Edits to an antibody Fv modelled against a YdaS family protein

The target was a YdaS family helix-turn-helix protein from Enterobacterales.

Target sequence: MEKYWDSLSKEGRSSLASQVGRSPDYLRLVFKGHKKASFALAQRIEEVTGMQVTKNDLRPDIYGKSTSVKAGLAATNRGGNCG

Starting Fv, numbered sequentially along each chain: VH: QVQLQQSGPELVRPGVSVKISCKGSGHTFTSGNFHWVRQSHVKSLEWIGVINPLILYINYNQRFKGKATMTVDKSSSTAYLELARLTSEDSAIYYCSRTRKGVGYALAYWGQGTTLTVSS VL: DIMLTQSPLSLPVSLGDQASISCRSSQGLLYSNGNTYREWYLQKPGQSPKLLIYKISNRFSGVPDRFSGSGSGTDFILKISRVEAEDLGVYYCFQRLGYLSTFGGGTKLEIK

Folding the sequences together gives this model.
Amino acid sequence: MEKYWDSLSKEGRSSLASQVGRSPDYLRLVFKGHKKASFALAQRIEEVTGMQVTKNDLRPDIYGKSTSVKAGLAATNRGGNCG
Amino acid sequence: QVQLQQSGPELVRPGVSVKISCKGSGHTFTSGNFHWVRQSHVKSLEWIGVINPLILYINYNQRFKGKATMTVDKSSSTAYLELARLTSEDSAIYYCSRTRKGVGYALAYWGQGTTLTVSS
Amino acid sequence: DIMLTQSPLSLPVSLGDQASISCRSSQGLLYSNGNTYREWYLQKPGQSPKLLIYKISNRFSGVPDRFSGSGSGTDFILKISRVEAEDLGVYYCFQRLGYLSTFGGGTKLEIK
Repeated sequence: MEKYWDSLSKEGRSSLASQVGRSPDYLRLVFKGHKKASFALAQRIEEVTGMQVTKNDLRPDIYGKSTSVKAGLAATNRGGNCG
Repeated sequence: QVQLQQSGPELVRPGVSVKISCKGSGHTFTSGNFHWVRQSHVKSLEWIGVINPLILYINYNQRFKGKATMTVDKSSSTAYLELARLTSEDSAIYYCSRTRKGVGYALAYWGQGTTLTVSS
Repeated sequence: DIMLTQSPLSLPVSLGDQASISCRSSQGLLYSNGNTYREWYLQKPGQSPKLLIYKISNRFSGVPDRFSGSGSGTDFILKISRVEAEDLGVYYCFQRLGYLSTFGGGTKLEIK
């Protein structure tokens, strides 16, 4: 997801920020891995990018273990209902 | 309902460029990604690339880098494919397509195709 | 690079026959969200391609239930339980892995 952010133009970054209701600086920290996206923000980023960046990419601690939820896992992921 | 209307057929000489248009209607222009696909008698369907019309993310099939340029114009709800330095190998039908979220971002909407003929 | 290999390239049938079209990928197609985005498209003569199946086995709106998709890993199959004249044309498998996409070479379903 850092590579995806770096590939965007300044205009693209500003548009993404506007669409998700955050500052470009905050999103840069999210895509660089310095901030964790909220559940709602992760879903919005997935939607705006058309699944080019998934909520699983942004929050693997919540979504990336859905296929192994048998024992000892705190979160349940159902797979992307948007994708 | 979503409709994609492409520009008409093109007959051009080798070495020139052409710009094919794809006008969307019946849906928000920025609500899905645009894909470009070509079909020639040598190869069946070939994926050219994808453009996100909202944030302008672009990715090309490596085979078409330097050949194809994708752009969008939000004010006219139109996506464009420009093809440079045309040769007879570029003769094909070119399709635009749009993804739909509710079907796993599959290519649910297709333009009618634009026939490009490059002849000397 | 992901390659999709379809077989057969041509499938002659009689109306009412069962048909089966195979698509094999050169590598696994699992997306970061645990889904596999494998699709089937039908192109009838003189028409644009049309979506039939998405996410391996889901029929698109208006697609008859005689069409079914299945598969896992690298092996995917489209089945038509009873071929009708409107089913004739070229079938393409398609994959999306992130922002890269690939079509198979096509399978022509035709009357023998």

All structures and binding effects described here were predicted by computation, not measured.

Mutant 1 combined L to G at heavy position 54 with Y to E at light positions 31 and 37. Heavy L54 had rested against target Q19 and hydrogen-bonded through its backbone to target S15. Both tyrosines had packed on target M51, and light Y31 also reached that residue's backbone and target T54. The mutant came out far behind the starting design in the prediction, and no reliable pose emerged. Placing acids beside a methionine while removing a leucine side chain probably cost nonpolar contact, although the edits could not be judged separately.

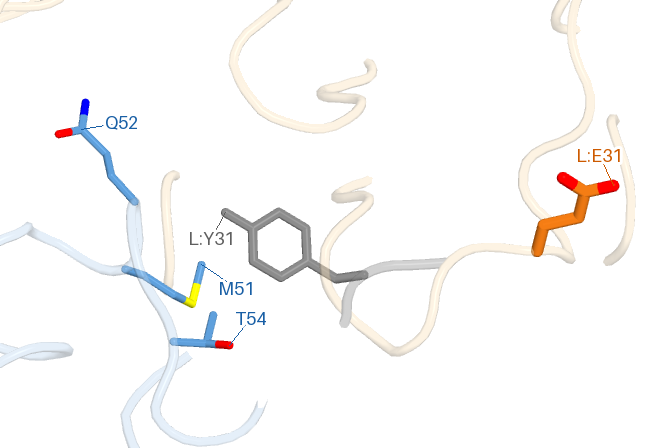
Light Y31E, overlaid on the earlier pose, with target M51, Q52 and T54 (old side chain gray, new orange, target blue). Throughout, dashed lines are the polar contacts of just the one model drawn; the text follows the consensus of the predictions, so the two can differ.

Mutant 2 changed G to S at light position 98, in CDR-L3, where the glycine had no consistent target contact. Predicted binding was stronger, and this mutant became the baseline. The serine only grazed target Q52, too little to explain the gain, though it may have steadied the loop.

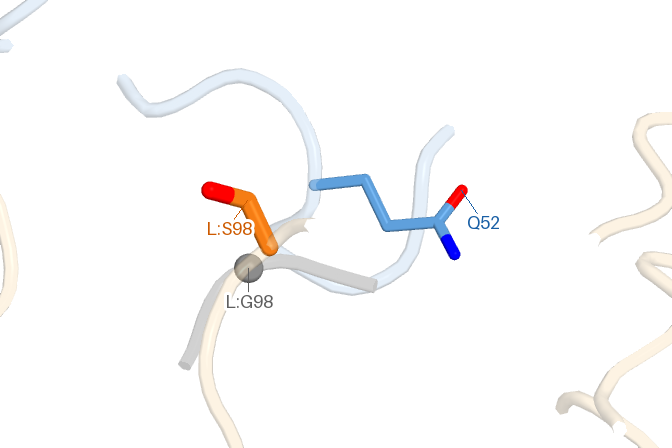
Light G98S with target Q52, the old binder overlaid on the new pose.

Mutant 3 carried Y to Q at heavy position 57, Y to S at light 31 and G to S at light 34. Heavy Y57 had packed on target Y4, L8 and Q52, light Y31 had lain against target M51 and T54, and light G34 had brushed target S66. The modelled interface deteriorated sharply, and the baseline was kept. In a different pose, heavy Q57 retained target Y4 and L8, light S31 merely skimmed target R78, and light S34 made no lasting contact. Removing both aromatic rings together may have left too little packing surface.

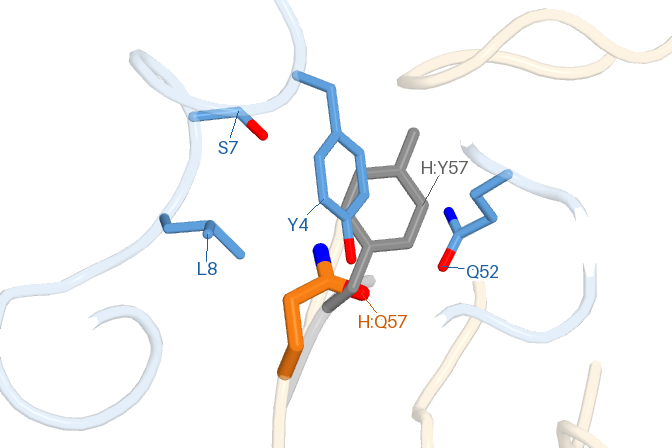
Heavy Y57Q with target Y4, S7, L8 and Q52.

Mutant 4 changed N to L at heavy position 33, in CDR-H1, which had only lightly touched target T49 and G50. It came out ahead in the prediction and replaced the baseline. The leucine packed on target G50 and Q52. Glycine leaves the backbone exposed, and a nonpolar side chain probably covered that surface better than an amide had.

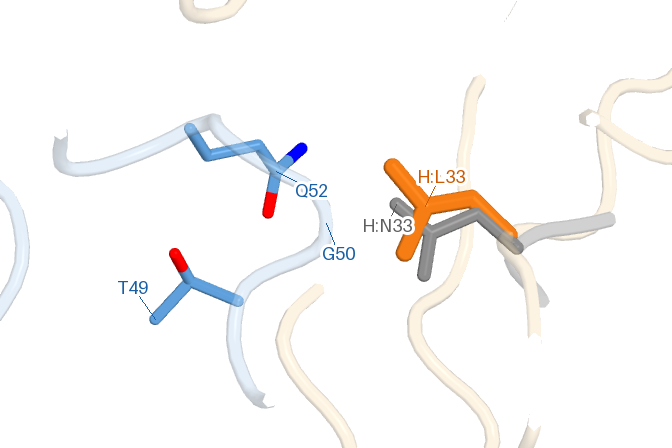
Heavy N33L with target T49, G50 and Q52.

Mutant 5 combined Y to H at heavy position 57, Y to F at light 37 and Y to I at light 99. These tyrosines had packed, respectively, on target Y4, L8 and Q52, on target M51, and on target Y4 and Q52. The modelled interface improved, and all three edits entered the baseline. In a shifted pose, heavy H57 packed on target Y4, S7 and L8 and hydrogen-bonded to S7. Light F37 covered target M51 and T54, while light I99 kept target Y4. Heavy N59 and the light S98 backbone gained hydrogen bonds to target Q52. Heavy L54 and light Y31 lost their hydrogen bonds, and heavy I55 left target Y4. The new polar contacts plausibly outweighed these losses, but no single edit could be credited.

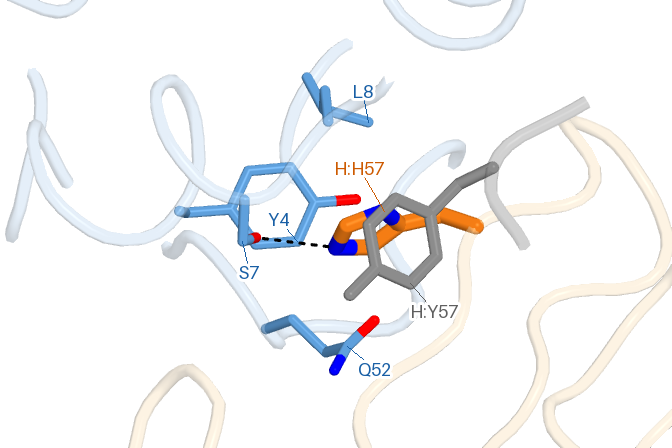
Heavy Y57H with target Y4, S7, L8 and Q52.

Mutant 6 changed I to T at heavy position 55, the CDR-H2 residue lying against target S15 and L16. Predicted binding was much weaker, so the edit was discarded. The complex could no longer be modelled with confidence. Threonine is branched like isoleucine but smaller and polar, which suggested that this helical surface needed hydrophobic bulk.

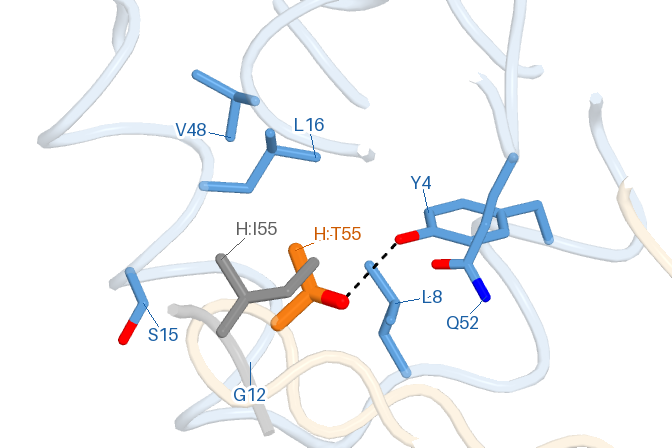
Heavy I55T with target residues including L8, S15, L16 and V48.

Mutant 7 comprised L to G at heavy position 54, Y to A at light 31 and I to T at light 99. Heavy L54 had packed on target Q19 and V48, and light I99 on target Y4, whereas light Y31 by then only grazed target D57 and S66. The mutant fell behind the baseline in the prediction. With the pose shifted, the heavy G54 backbone hydrogen-bonded to target Q19, light A31 had no regular contact, and light T99 packed on target K3 and Y4. Light N35 gained packing and a hydrogen bond with target D57, but light S98 lost its bond to the target Q52 backbone. The new polar contacts apparently did not make up for that bond and the reduced nonpolar bulk.

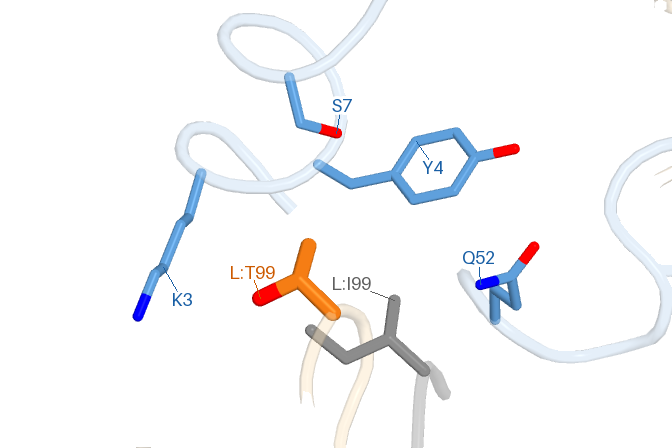
Light I99T with target K3, Y4, S7 and Q52.

Mutant 8 changed S to Q at light position 32, in CDR-L1, which had brushed target G64 and K65. Predicted binding was essentially unchanged, and the baseline stood. The glutamine just reached target D57, seemingly trading one marginal contact for another.

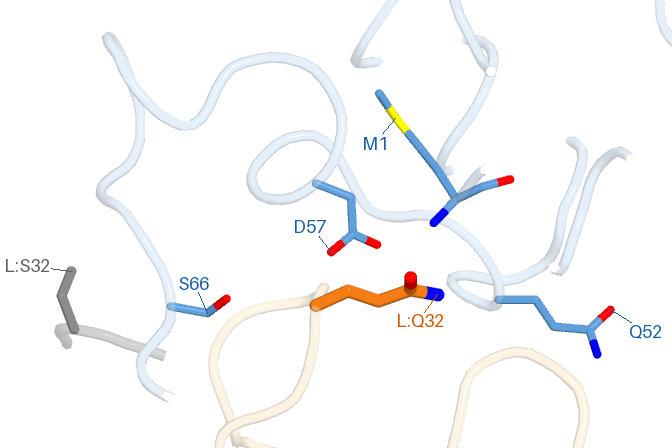
Light S32Q with target M1, Q52, D57 and S66, the old binder overlaid on the new pose.

Mutant 9 changed Y to L at heavy position 105, where the CDR-H3 ring had covered target G50 and M51. The modelled interface deteriorated, and the tyrosine was retained. The leucine packed on target M51 and Q52 instead, and the pose moved. Heavy K101 lost its salt bridge to target E47, and light S98 lost its hydrogen bonds with target Q52. The flat ring had probably held the Fv in a position that allowed those interactions.

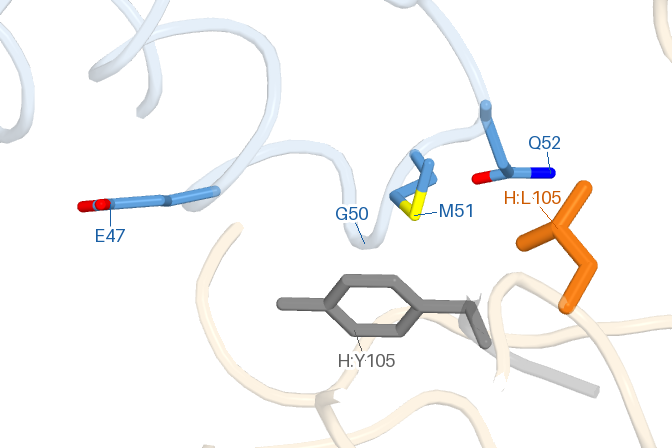
Heavy Y105L with target E47, G50, M51 and Q52.

Mutant 10 changed L to I at light position 29, which had no persistent contact with the target. It finished level with the baseline in the prediction and was not adopted. The isoleucine likewise stayed clear, as expected for a conservative exchange outside the interface.

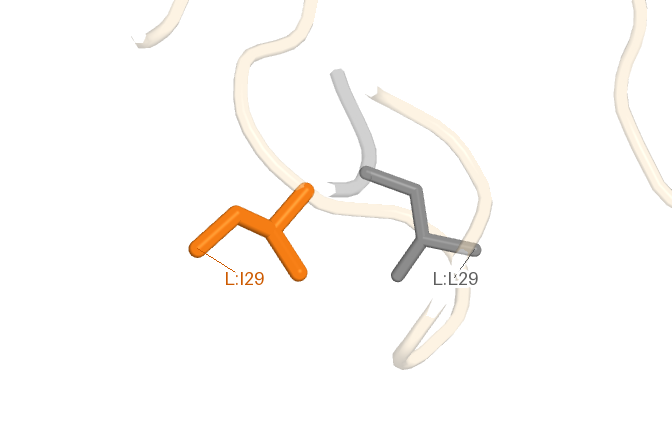
Light L29I, the old binder overlaid on the new pose, with no target residue close enough to draw.

Mutant 11 changed S to H at light position 98. The serine had hydrogen-bonded to target Q52 through its own backbone and had also bonded to the Q52 backbone. The modelled interface was about as good as before, and serine stayed. Histidine kept only the bond made by its own backbone, suggesting that the serine hydroxyl was replaceable.

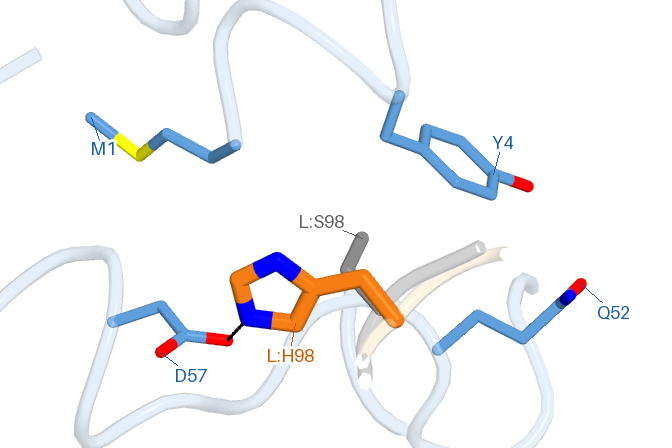
Light S98H with target M1, Y4, Q52 and D57.

Mutant 12 changed L to M at light position 30, which had been in slight contact with target S66. The prediction showed no real difference, leaving the baseline in place. The methionine formed a backbone-to-backbone hydrogen bond with target T67. That bond lay at the edge of the site, where it apparently added little.

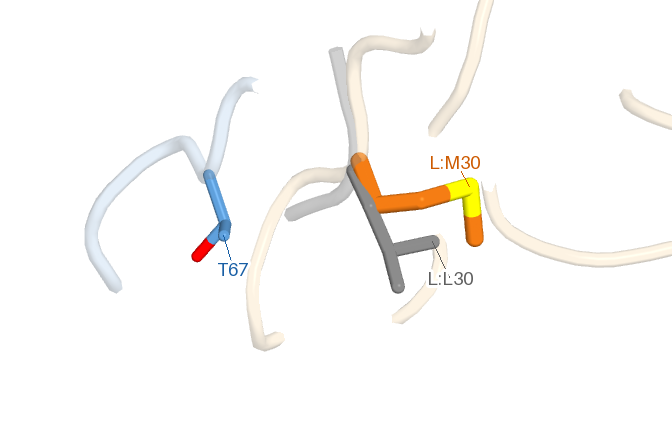
Light L30M with target T67.

Mutant 13 combined H to Y at heavy position 57, N to S at heavy 59 and Y to L at light 31. Heavy H57 had packed on target Y4, S7 and L8 and hydrogen-bonded to S7, heavy N59 had bonded to target S7 and Q52, and light Y31 had grazed target D57 and S66. Predicted binding was weaker, and none of the edits was kept. In a shifted pose, heavy Y57 packed on target Y4, S7, L8 and Q52 without the hydrogen bond, and heavy S59 lost contact. Light L31 met target S66 and heavy I55 regained target Y4, but the light S98 backbone lost its bond to target Q52. The added packing probably could not replace the hydrogen-bond network.

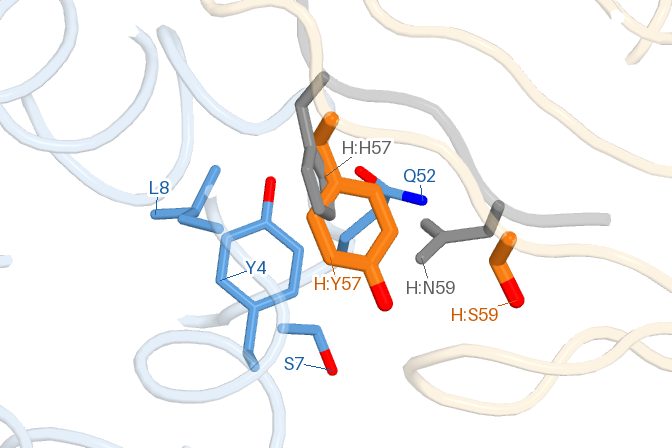
Heavy H57Y and N59S with target Y4, S7, L8 and Q52.

Mutant 14 changed I to D at heavy position 55, again the residue packed on target S15 and L16. It came out far behind in the prediction and was dropped. The aspartate hydrogen-bonded to target Y4 and packed on target L8 as the pose shifted. Heavy L54, heavy K101 and light L29 gained contacts, but heavy H57 lost its packing on target S7, light F37 left target T54, and the light S98 backbone released target Q52. As with threonine, a polar group seemed poorly suited to this partly hydrophobic patch, and burying a charge would be costly.

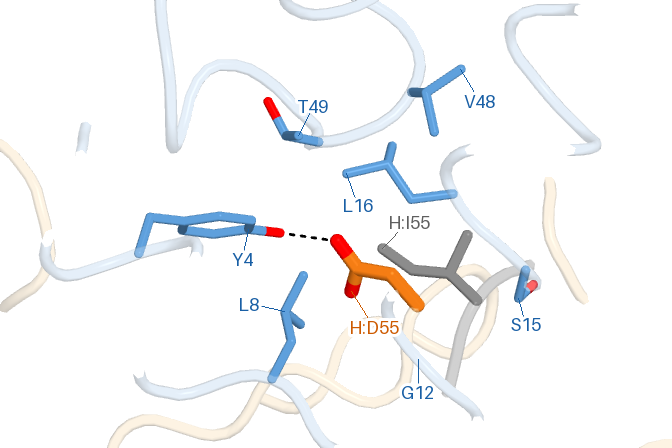
Heavy I55D with target residues including Y4, L8, S15 and L16.

Mutant 15 changed Y to I at light position 31, where the ring had only skimmed target D57 and S66. Predicted binding held roughly steady, and the baseline was unchanged. The pose shifted and the isoleucine made no stable contact, implying that the ring had contributed little to this baseline.

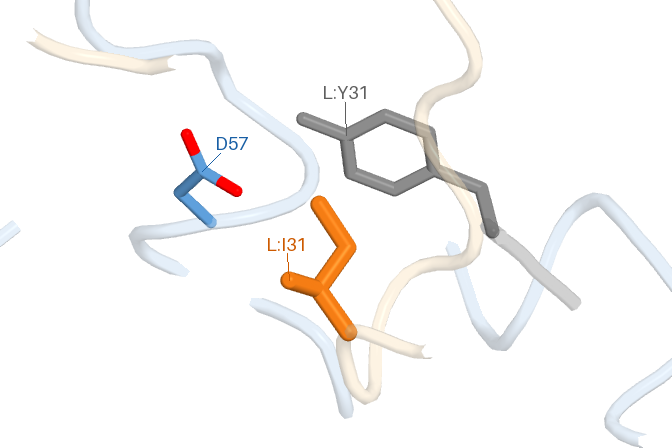
Light Y31I with target D57, the old binder overlaid on the new pose.

Mutant 16 changed Y to N at the same light position 31, bordering target D57 and S66. The modelled interface neither improved nor deteriorated appreciably, and the edit was not taken forward. The asparagine had no consistent contact, although a pose shift let light N35 pack on and hydrogen-bond to target T54. The position appeared to tolerate polar and nonpolar residues alike.

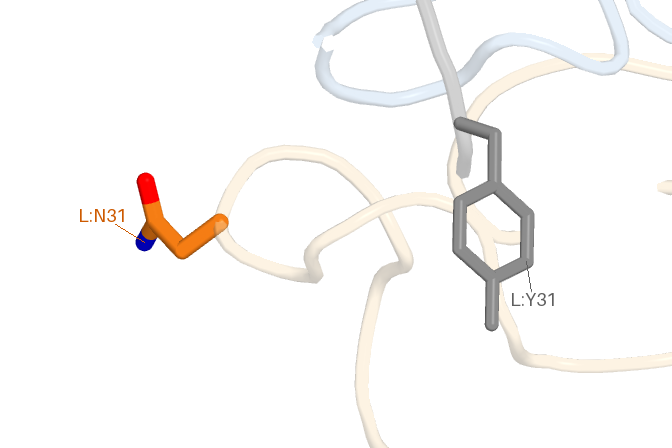
Light Y31N, the old binder overlaid on the new pose, with no target residue close enough to draw.

Mutant 17 changed Y to L at light position 31, this time alone, replacing the ring that grazed target D57 and S66. It roughly matched the baseline in the prediction and did not displace it. The pose moved, and the leucine made no lasting contact. This suggested that the heavy-chain edits had caused the decline in mutant 13.

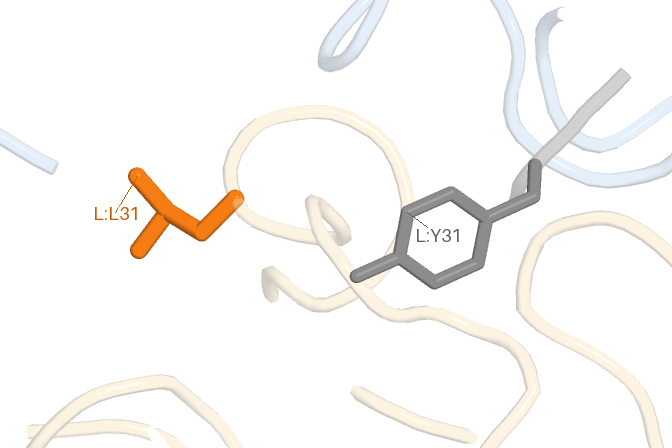
Light Y31L, the old binder overlaid on the new pose, with no target residue close enough to draw.

Mutant 18 changed G to N at light position 28, which had no regular target contact. Predicted binding was about the same, so glycine remained. Despite a shift in pose, the asparagine did not engage the target, consistent with a peripheral position.

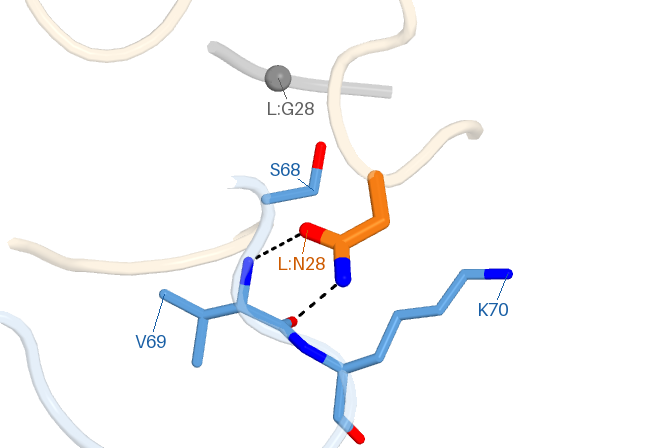
Light G28N with target S68, V69 and K70, the old binder overlaid on the new pose.

The best design was mutant 5, which came out far ahead of the start in the prediction and had a confidently modelled interface. It carried N to L at heavy 33, Y to H at heavy 57, Y to F at light 37, G to S at light 98 and Y to I at light 99.

Final sequence: VH: QVQLQQSGPELVRPGVSVKISCKGSGHTFTSGLFHWVRQSHVKSLEWIGVINPLILHINYNQRFKGKATMTVDKSSSTAYLELARLTSEDSAIYYCSRTRKGVGYALAYWGQGTTLTVSS VL: DIMLTQSPLSLPVSLGDQASISCRSSQGLLYSNGNTFREWYLQKPGQSPKLLIYKISNRFSGVPDRFSGSGSGTDFILKISRVEAEDLGVYYCFQRLSILSTFGGGTKLEIK

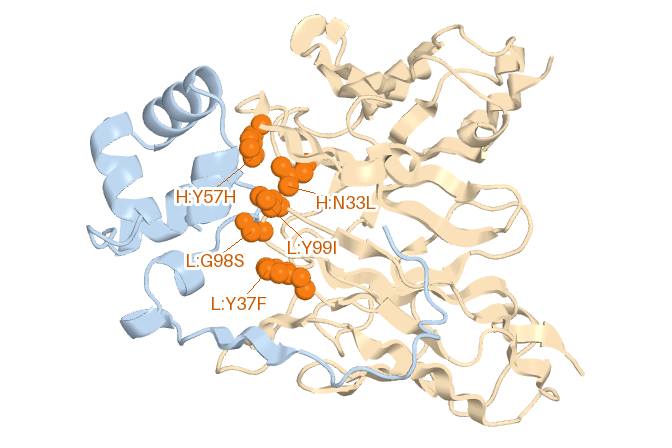
The final complex, with the target pale blue, the binder pale orange and side chains that differ from the start as orange spheres.

Against this target, the predictions favored hydrophobic packing framed by hydrogen bonds. The clearest preferences were isoleucine at heavy 55 against target S15 and L16, and leucine at heavy 33 and an aromatic ring at heavy 105 over target G50 to Q52. Nonpolar heavy L54, light F37 and light I99 covered target V48, M51 and Y4, respectively, though they were tested only in combinations. The favored polar network joined heavy H57 and N59 and the light 98 backbone to target S7 and Q52. Heavy N52 bonded to the target V48 backbone and heavy K101 paired with target E47, but neither was varied.

Light positions 28 to 32 offered little predicted gain once this pose was established. The predictions argued against polar or acidic residues at heavy 55 and against exchanging the heavy 105 ring for leucine. They also disfavored combinations that trimmed several packing side chains, put acids beside target M51, or removed the hydrogen bonds from heavy 57 and 59.